Designing a minibinder against a bacterial phosphotyrosine phosphatase domain

The target is a bacterial protein containing a phosphotyrosine protein phosphatase I domain. Its site is a largely acidic loop and the adjoining helix, with basic residues nearby. The binder, a chain of 71 residues, meets it with two helices and the loop between them.

Target sequence: MNLMLNGLTNSKDTFSIQSRWFSQGGYFPPFLIFMNALFICSRNQWRSPTAETVFRRYPNVQARSAGTSPNARHTVSINDIAWADKIFVMEQKHKSRLQAQFPRALQYKEMIVLDIPDDYRYMDEELIEILKESVEPYLSR

Starting binder: NPPTAEDREMLRAVKERMALLPALRGNNGDGEGPPEDDPNSPLGKYRAQLRKEFAYYHKLYVIYKLRMAAQ

The predicted pose of the binder on its target:
Amino acid sequence: MNLMLNGLTNSKDTFSIQSRWFSQGGYFPPFLIFMNALFICSRNQWRSPTAETVFRRYPNVQARSAGTSPNARHTVSINDIAWADKIFVMEQKHKSRLQAQFPRALQYKEMIVLDIPDDYRYMDEELIEILKESVEPYLSR
Amino acid sequence: NPPTAEDREMLRAVKERMALLPALRGNNGDGEGPPEDDPNSPLGKYRAQLRKEFAYYHKLYVIYKLRMAAQ
């Protein structure tokens, strides 16, 4: 849902309105960090699509997933990397492969290695819990 | 405060245990995911137990990794 500030769009008015929403204790955008999160595994079949499904339900998260393999369901593109604010890879080998393919595009991108093995099918309940616990600390930063 | 030697050793020990658990399940790590198991078979139950143990150690790993980063 697009959150529209009432009546005013300049930065000073936006800040003042957001501060008052904080003091009322409701859901307010000033403490939310909008995040384009890109999730990567090898073939984009199980781990990374699970992450995409889970985290696209988070209110300020846009989620995509892709694979490092040319045979993945969606092979990662430079447009995906440019779009991402943070890139979450399941294993170190995915980080190394991305850095080899896209060294300039990744120069200023934060990559987090989750260390989640290829042991889970799509939407596995254990995988979902591991993903939430390991990714959530980075969504508020 | 910099990370202590105890914190670094705990992180290493947890990572070692995490690495062992998928190998015990026979997973080759090539992106095909686990073989299908009959969840009521002895092998399926054993693999489910290993996944639960992995989840436990992974949670500890996240805790110590973030602690190290905060220092």
């Amino acid at each position: 849902m697009n959150l529209m500030l009432n009546g005013l769009t300049n930065s000073k008015d936006t800040f003042s309105i957001q501060s008052r929403w904080f003091s009322q204790g409701g859901y307010f955008p000033p403490f939310l960090i909008f995040m384009n999160a890109l999730f990567i595994c090898s073939r984009n079949q199980w781990r990374s699509p699970t992450a995409e499904t889970v985290f696209r339900r988070y209110p300020n998260v846009q989620a995509r997933s892709a694979g490092t393999s040319p045979n993945a369901r969606h092979t990662v593109s430079i447009n995906d990397i440019a779009w991402a604010d943070k890139i979450f890879v399941m294993e170190q080998k995915h980080k190394s492969r991305l850095q080899a393919q896209f060294p300039r595009a990744l120069q200023y991108k934060e990559m987090i290695v989750l260390d989640i093995p290829d042991d889970y099918r799509y939407m596995d309940e254990e995988l979902i819990e591991i993903l939430k616990e390991s990714v959530e600390p980075y969504l508020s930063r | 405060n910099p990370p202590t030697a105890e914190d670094r050793e705990m992180l290493r020990a947890v990572k070692e245990r995490m690495a062992l658990l998928p190998a015990l399940r026979g997973n080759n790590g090539d992106g095909e995911g686990p073989p299908e198991d009959d969840p009521n078979s002895p092998l399926g139950k054993y693999r489910a137990q290993l996944r639960k143990e992995f989840a436990y150690y992974h949670k500890l790993y996240v805790i110590y990794k973030l602690r190290m980063a905060a220092q």

All structures and outcomes here are computed, so binding is predicted rather than measured. Each design alters the incumbent, the best binder so far, and is compared with it. Changed residues always belong to the binder, and the partners they touch to the target.

Design 1. R51A and F54K alter the second helix, where Arg51 rests against Tyr120 and Phe54 against Pro117 and Ile130. Predicted binding is weaker, and the complex cannot be modelled reliably. Shortening one side chain and putting charge on a nonpolar patch could each be responsible.

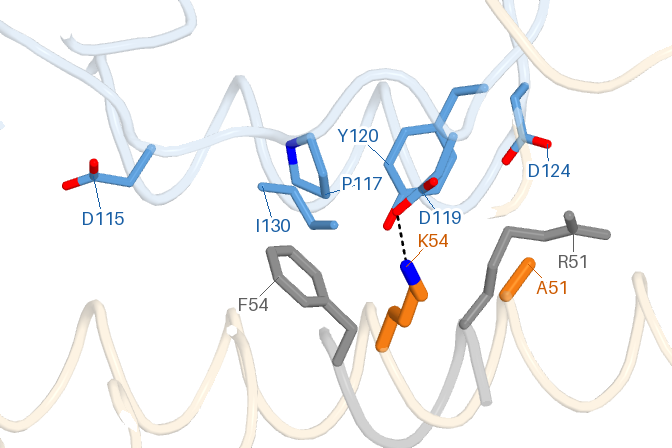
F54K and R51A near target Pro117, Tyr120 and Ile130, with old side chains gray, new ones orange and target residues blue. Dashes in these pictures mark polar contacts in a single prediction; a bond that most other predictions lack is treated as absent in the text.

Design 2. R25S replaces a first-helix arginine salt-bridged to Asp119, and P34A a loop proline lying against Asp119, Tyr120 and Arg121. Predicted binding is about the same, so the incumbent stays. Ser25 hydrogen-bonds to Asp119. Ala34 lets go of Arg121, but binder Glu36 now touches it, perhaps compensating.

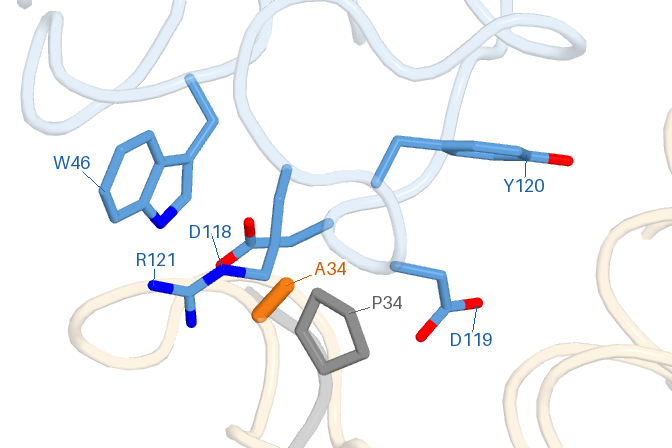
P34A beside target Asp119, Tyr120 and Arg121.

Design 3. P34V changes the same proline, and F54Y adds a hydroxyl to the ring covering Pro117 and Ile130. The pair weakens predicted binding. Val34 touches Trp46 and Asp119 but leaves Tyr120 and Arg121, while Tyr54 trades Ile130 for a hydrogen bond to the Asp115 backbone. New polar contacts apparently fail to repay the lost packing.

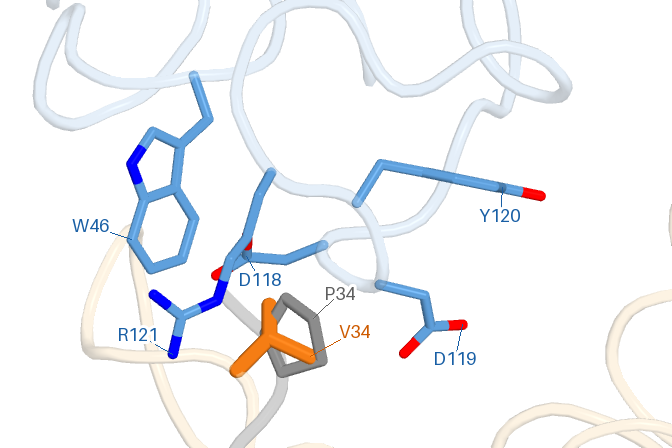
P34V with target Trp46, Asp119, Tyr120 and Arg121.

Design 4. R25S again removes the salt bridge to Asp119, now with E32G in the loop, where the Glu32 backbone bonds to Trp46. Predicted binding is stronger, and this becomes the incumbent. Ser25 has no lasting partner, but the Gly32 backbone bonds to Asp118, and binder Asp30 engages target Ser42 and Arg97. A more flexible loop may settle better.

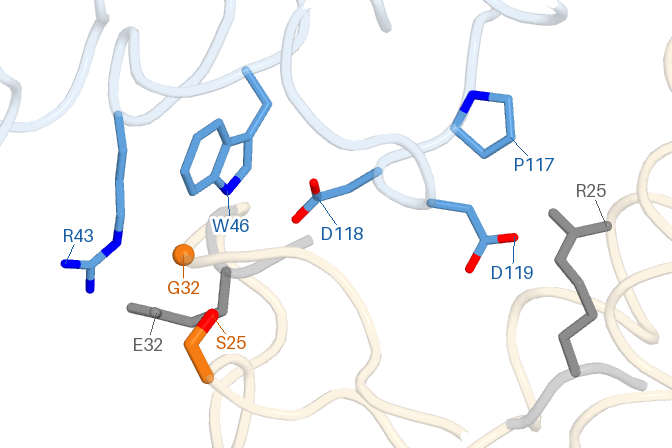
E32G and R25S near target Trp46, Asp118 and Asp119.

Design 5. E36D shortens a loop acid now paired with Arg121, and A55M enlarges a second-helix alanine touching Ile130. The result is much stronger predicted binding, and both changes are carried forward. Asp36 keeps the salt bridge, while Met55 spreads across Glu126, Glu129 and Ile130. Its long, pliable side chain plausibly fills empty space, though neither change is tested alone.

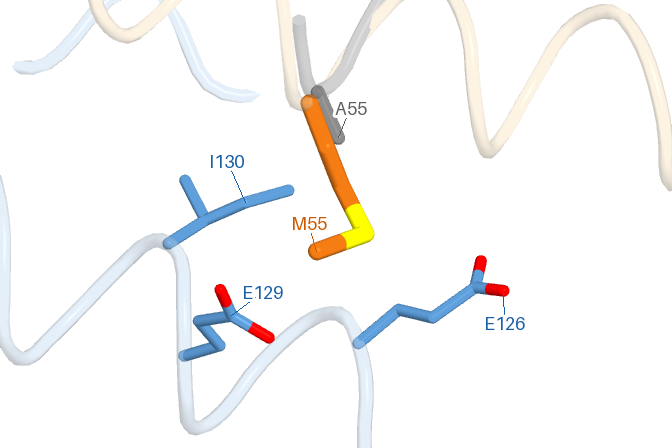
A55M against target Glu126, Glu129 and Ile130.

Design 6. R51K and K65W change the second helix. Arg51 now bonds to the Asp119 backbone, lies on Tyr120 and pairs with Asp124 and Glu126; Lys65 binds Asp115 and the Val113 backbone. Predicted binding is far weaker, with no dependable placement. Lysine may not reproduce arginine's fan of hydrogen bonds, and tryptophan cannot form a salt bridge.

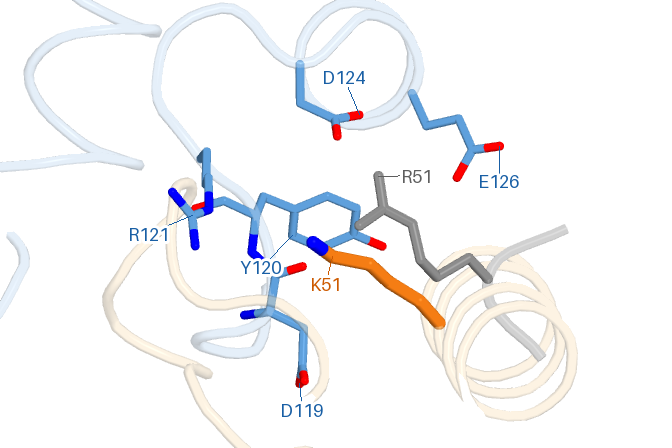
R51K, overlaid on the earlier pose, among target Asp119, Tyr120, Asp124 and Glu126.

Design 7. S25N, D30Y, R47A and H58Q come together. Ser25 and Arg47 bind Asp119, Asp30 binds Ser42, Lys93 and Arg97, and His58 touches Ile130 and bonds to the Leu114 backbone. Much weaker predicted binding follows, and the binder's position becomes uncertain. Lost charge pairing is a plausible cause, but no single change can be blamed.

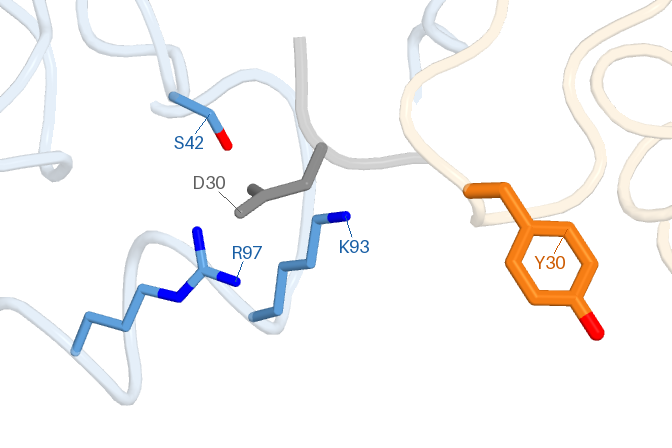
D30Y, overlaid on the earlier pose, near target Ser42, Lys93 and Arg97.

Design 8. G29Y replaces a loop glycine grazing Asp118, and L66D a second-helix leucine resting on Pro137 and Tyr138. Predicted binding weakens greatly. Tyr29 finds no stable partner, and Asp66 only brushes Pro137. A short, charged side chain probably suits these rings poorly, and tyrosine may also constrain the loop.

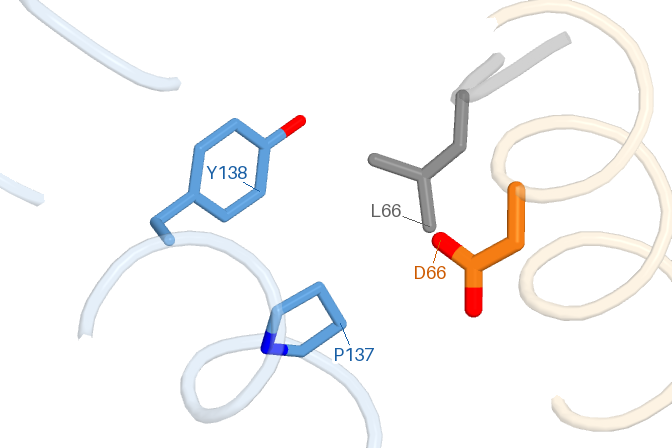
L66D beside target Pro137 and Tyr138.

Design 9. G33P changes a loop residue whose backbone bonds to Asp118. It comes with R51V, F54G and V62I, at residues contacting the Asp119–Glu126 stretch, the Pro117–Ile130 patch and Ser134, respectively. Predicted binding is much weaker, and no trustworthy complex emerges. Proline lacks a backbone NH, while valine and glycine discard large contact surfaces; any of these could matter.

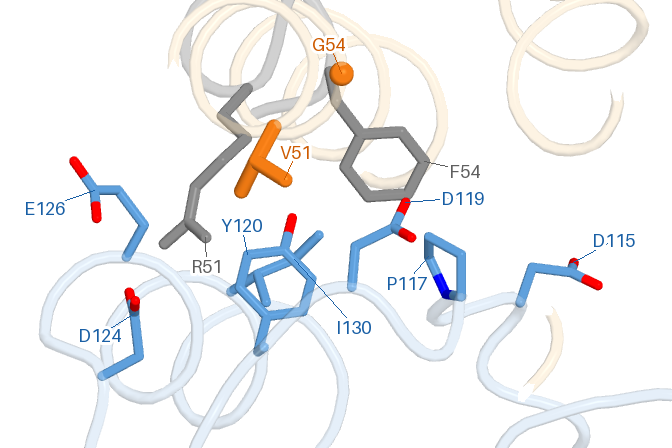
R51V and F54G facing target Pro117, Tyr120, Asp124, Glu126 and Ile130.

Design 10. P22L alters a first-helix contact with Pro117, and K65I replaces the lysine binding Val113 and Asp115. Together they make predicted binding far weaker. Leu22 still meets Pro117, but Ile65 merely skims Tyr138, and binder Arg51 loses its bonds to Asp119 and Asp124. These polar losses offer the likeliest explanation.

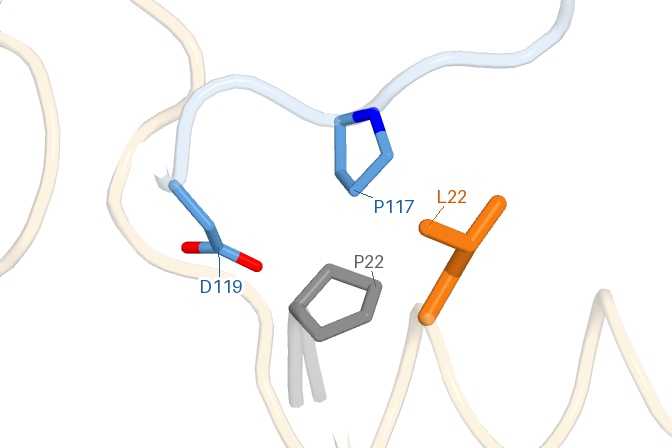
P22L near target Pro117 and Asp119.

Design 11. V14F and M18K alter the first helix, and G32E and D37E the loop. Val14 and Asp37 have no regular partners, Met18 grazes Asp115, and the Gly32 backbone bonds to Asp118. Predicted binding is stronger, giving a new incumbent. Lys18 lies along Asp115 and Pro117 and salt-bridges to the former, a likely contributor. Phe14 brushes Asp115 and Glu37 stays free. The restored Glu32 keeps the Asp118 bond, so that contact does not require glycine.

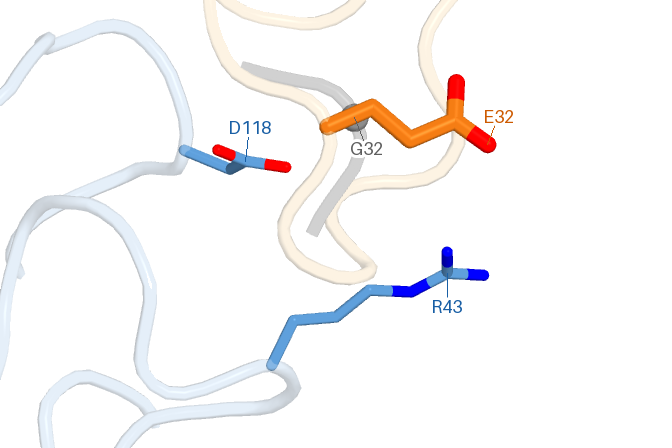
G32E beside target Arg43 and Asp118.

Design 12. G31R, P35D and D36E alter the loop, where Gly31 bonds to Asp118 through its backbone, Pro35 skims Arg121 and Asp36 pairs with it. H58A removes the ring contacting Leu114 and Ile130. Predicted binding turns much weaker, leaving the arrangement unresolved. A reshaped loop or a gap at position 58 could explain it.

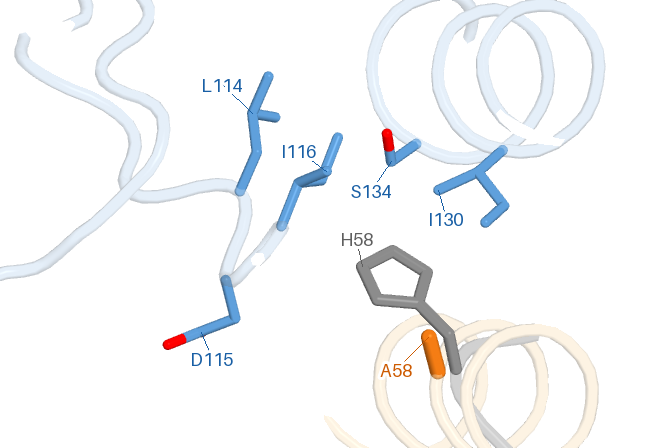
H58A, overlaid on the earlier pose, near target Leu114, Ile130 and Ser134.

Design 13. K18Q neutralizes the lysine on Asp115 and Pro117, and P34D puts an acid against Asp119, Tyr120 and Arg121. This design shows weaker predicted binding. Gln18 retains only glancing contacts. Asp34 pairs with Arg121, but binder Asp36 loses that partner and the loop sheds bonds to Asp118. The new salt bridge seems merely to replace an existing one.

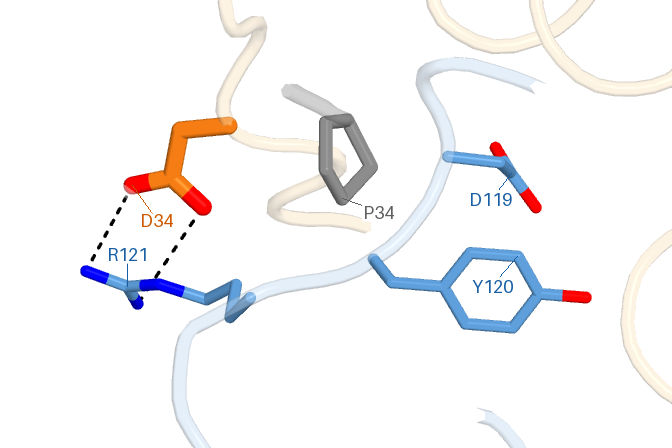
P34D with target Asp119, Tyr120 and Arg121.

Design 14. P34A again replaces the loop proline on Asp119, Tyr120 and Arg121, while K59R changes a second-helix lysine paired with Glu133. Predicted binding is far weaker. Arg59 keeps its salt bridge, and Ala34 retains only a backbone bond to Arg121. Lost packing may contribute, but alanine is tolerated in design 2, and the contacts do not fully explain the difference.

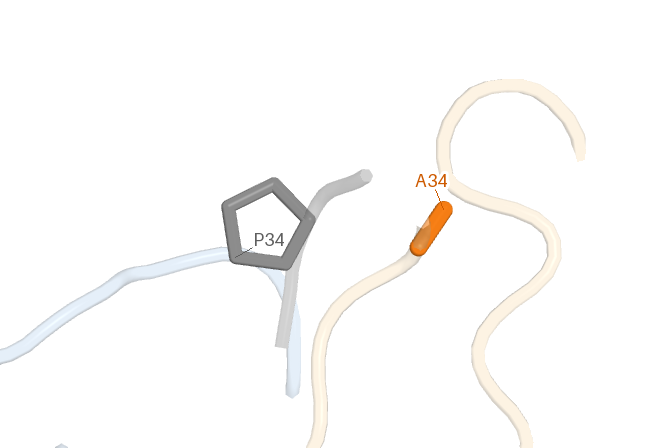
P34A, with the old binder overlaid on the new pose and no target residue near enough to draw.

Design 15. P22L revisits the Pro117 contact, and D30A truncates the loop acid binding Ser42, Arg43, Arg97 and Asp118. Predicted binding comes out weaker. Leu22 stays on Pro117, whereas Ala30 only grazes Arg43 and Asp118. Losing the carboxylate probably loosens the loop, although Leu22 may share the blame.

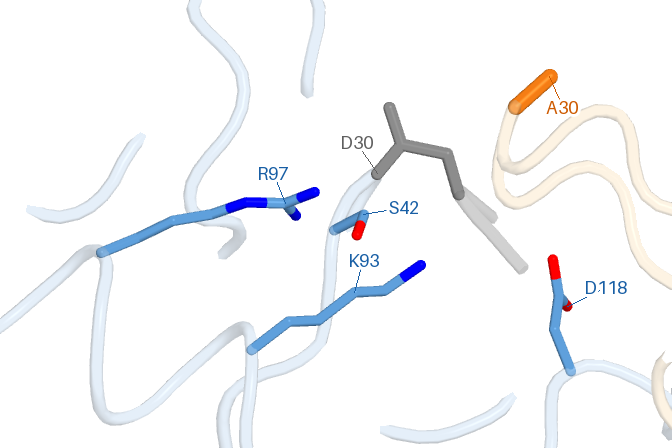
D30A near target Ser42, Lys93, Arg97 and Asp118.

Design 16. D36E lengthens the acid paired with Arg121, and R51F replaces the arginine that lies on Tyr120 and bridges Asp119, Asp124 and Glu126. Predicted binding is much weaker, without a credible docking arrangement. Earlier incumbents accommodate Glu36, so suspicion falls on Phe51, which offers the surrounding acids neither charge nor hydrogen bonds.

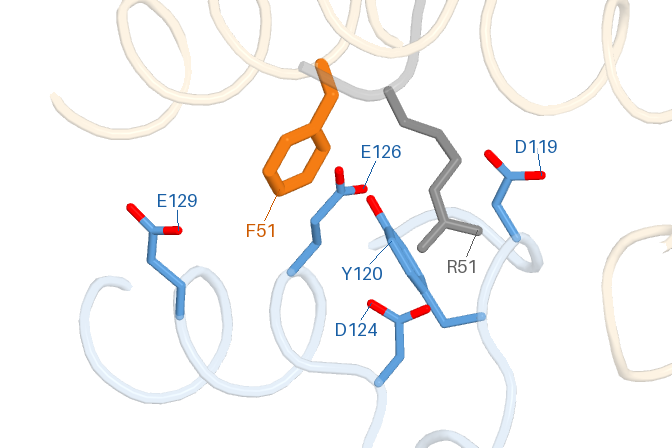
R51F among target Asp119, Tyr120, Asp124 and Glu126.

Design 17. N27Y replaces a loop asparagine hydrogen-bonded to Asp118, and D30T the acid holding Ser42, Arg43, Arg97 and Asp118. Weaker predicted binding results. Tyr27 makes no persistent contact, Thr30 just brushes Arg43, and neighbouring backbone bonds to Lys93 and Asp118 disappear. The original side chains may help hold the whole loop in register.

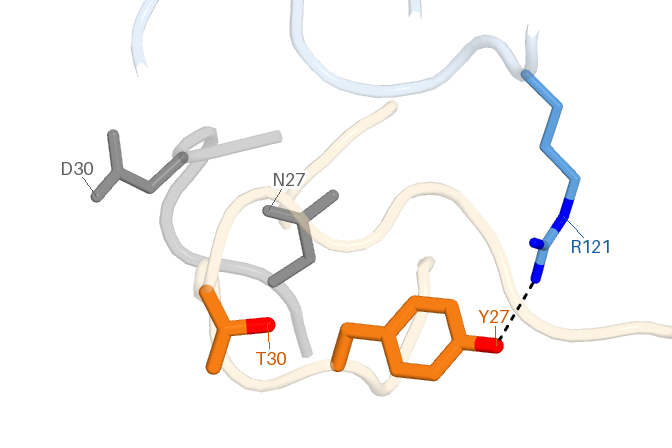
D30T and N27Y near target Arg121, with the old binder overlaid on the new pose.

Design 18. F14S, N27Q, K59Y and K65R span both helices and the loop. Phe14 grazes Asp115, Asn27 bonds to Asp118, Lys59 pairs with Glu133, and Lys65 binds Val113 and Asp115. Predicted binding is far weaker, and the modelled placement is doubtful. Tyrosine forfeits a salt bridge and the longer polar residues may fit poorly, but their effects cannot be separated.

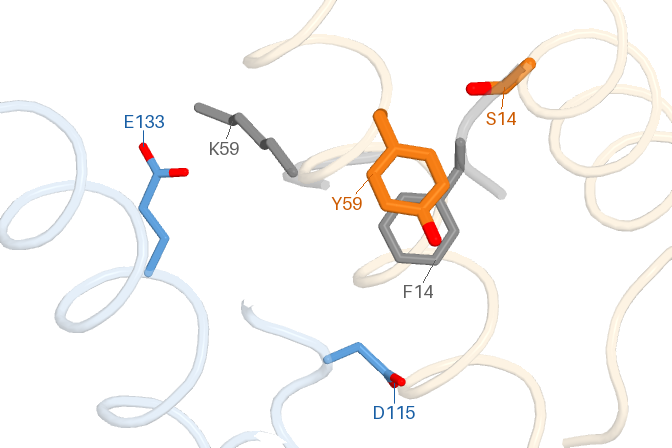
K59Y and F14S, overlaid on the earlier pose, near target Asp115 and Glu133.

Design 11 is the best overall, with much stronger predicted binding than the start and a confidently modelled interface. It carries V14F, M18K, R25S, E36D, D37E and A55M.

Final binder: NPPTAEDREMLRAFKERKALLPALSGNNGDGEGPPDEDPNSPLGKYRAQLRKEFMYYHKLYVIYKLRMAAQ

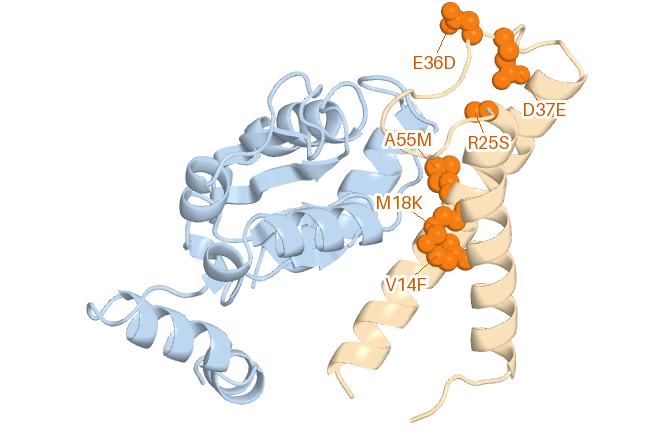
The final complex, with the target pale blue, the binder pale orange and side chains that differ from the start as orange spheres.

The predictions favor a binder that covers this target's nonpolar patches and answers the charges around them, though every design combines changes, so individual preferences are inferred. Binder Phe54, Met55 and His58 cover target Ile130, with Phe54 also reaching Pro117 and His58 bonding to the Leu114 backbone. Leu66 supplies a nonpolar surface for target Pro137. The target's acids call for basic side chains: Arg51 among Asp119, Asp124 and Glu126, Lys18 and Lys65 at Asp115, and Lys59 at Glu133.

In the binder's loop, the predictions favor Asp30 facing target Ser42 and Arg97, Asp36 facing Arg121, Pro34 against Tyr120, and Asn27 with the nearby backbone bonding to Asp118. They argue against replacing Arg51, even with lysine, against shrinking or charging the nonpolar contacts, and against large aromatic side chains in this closely bonded loop.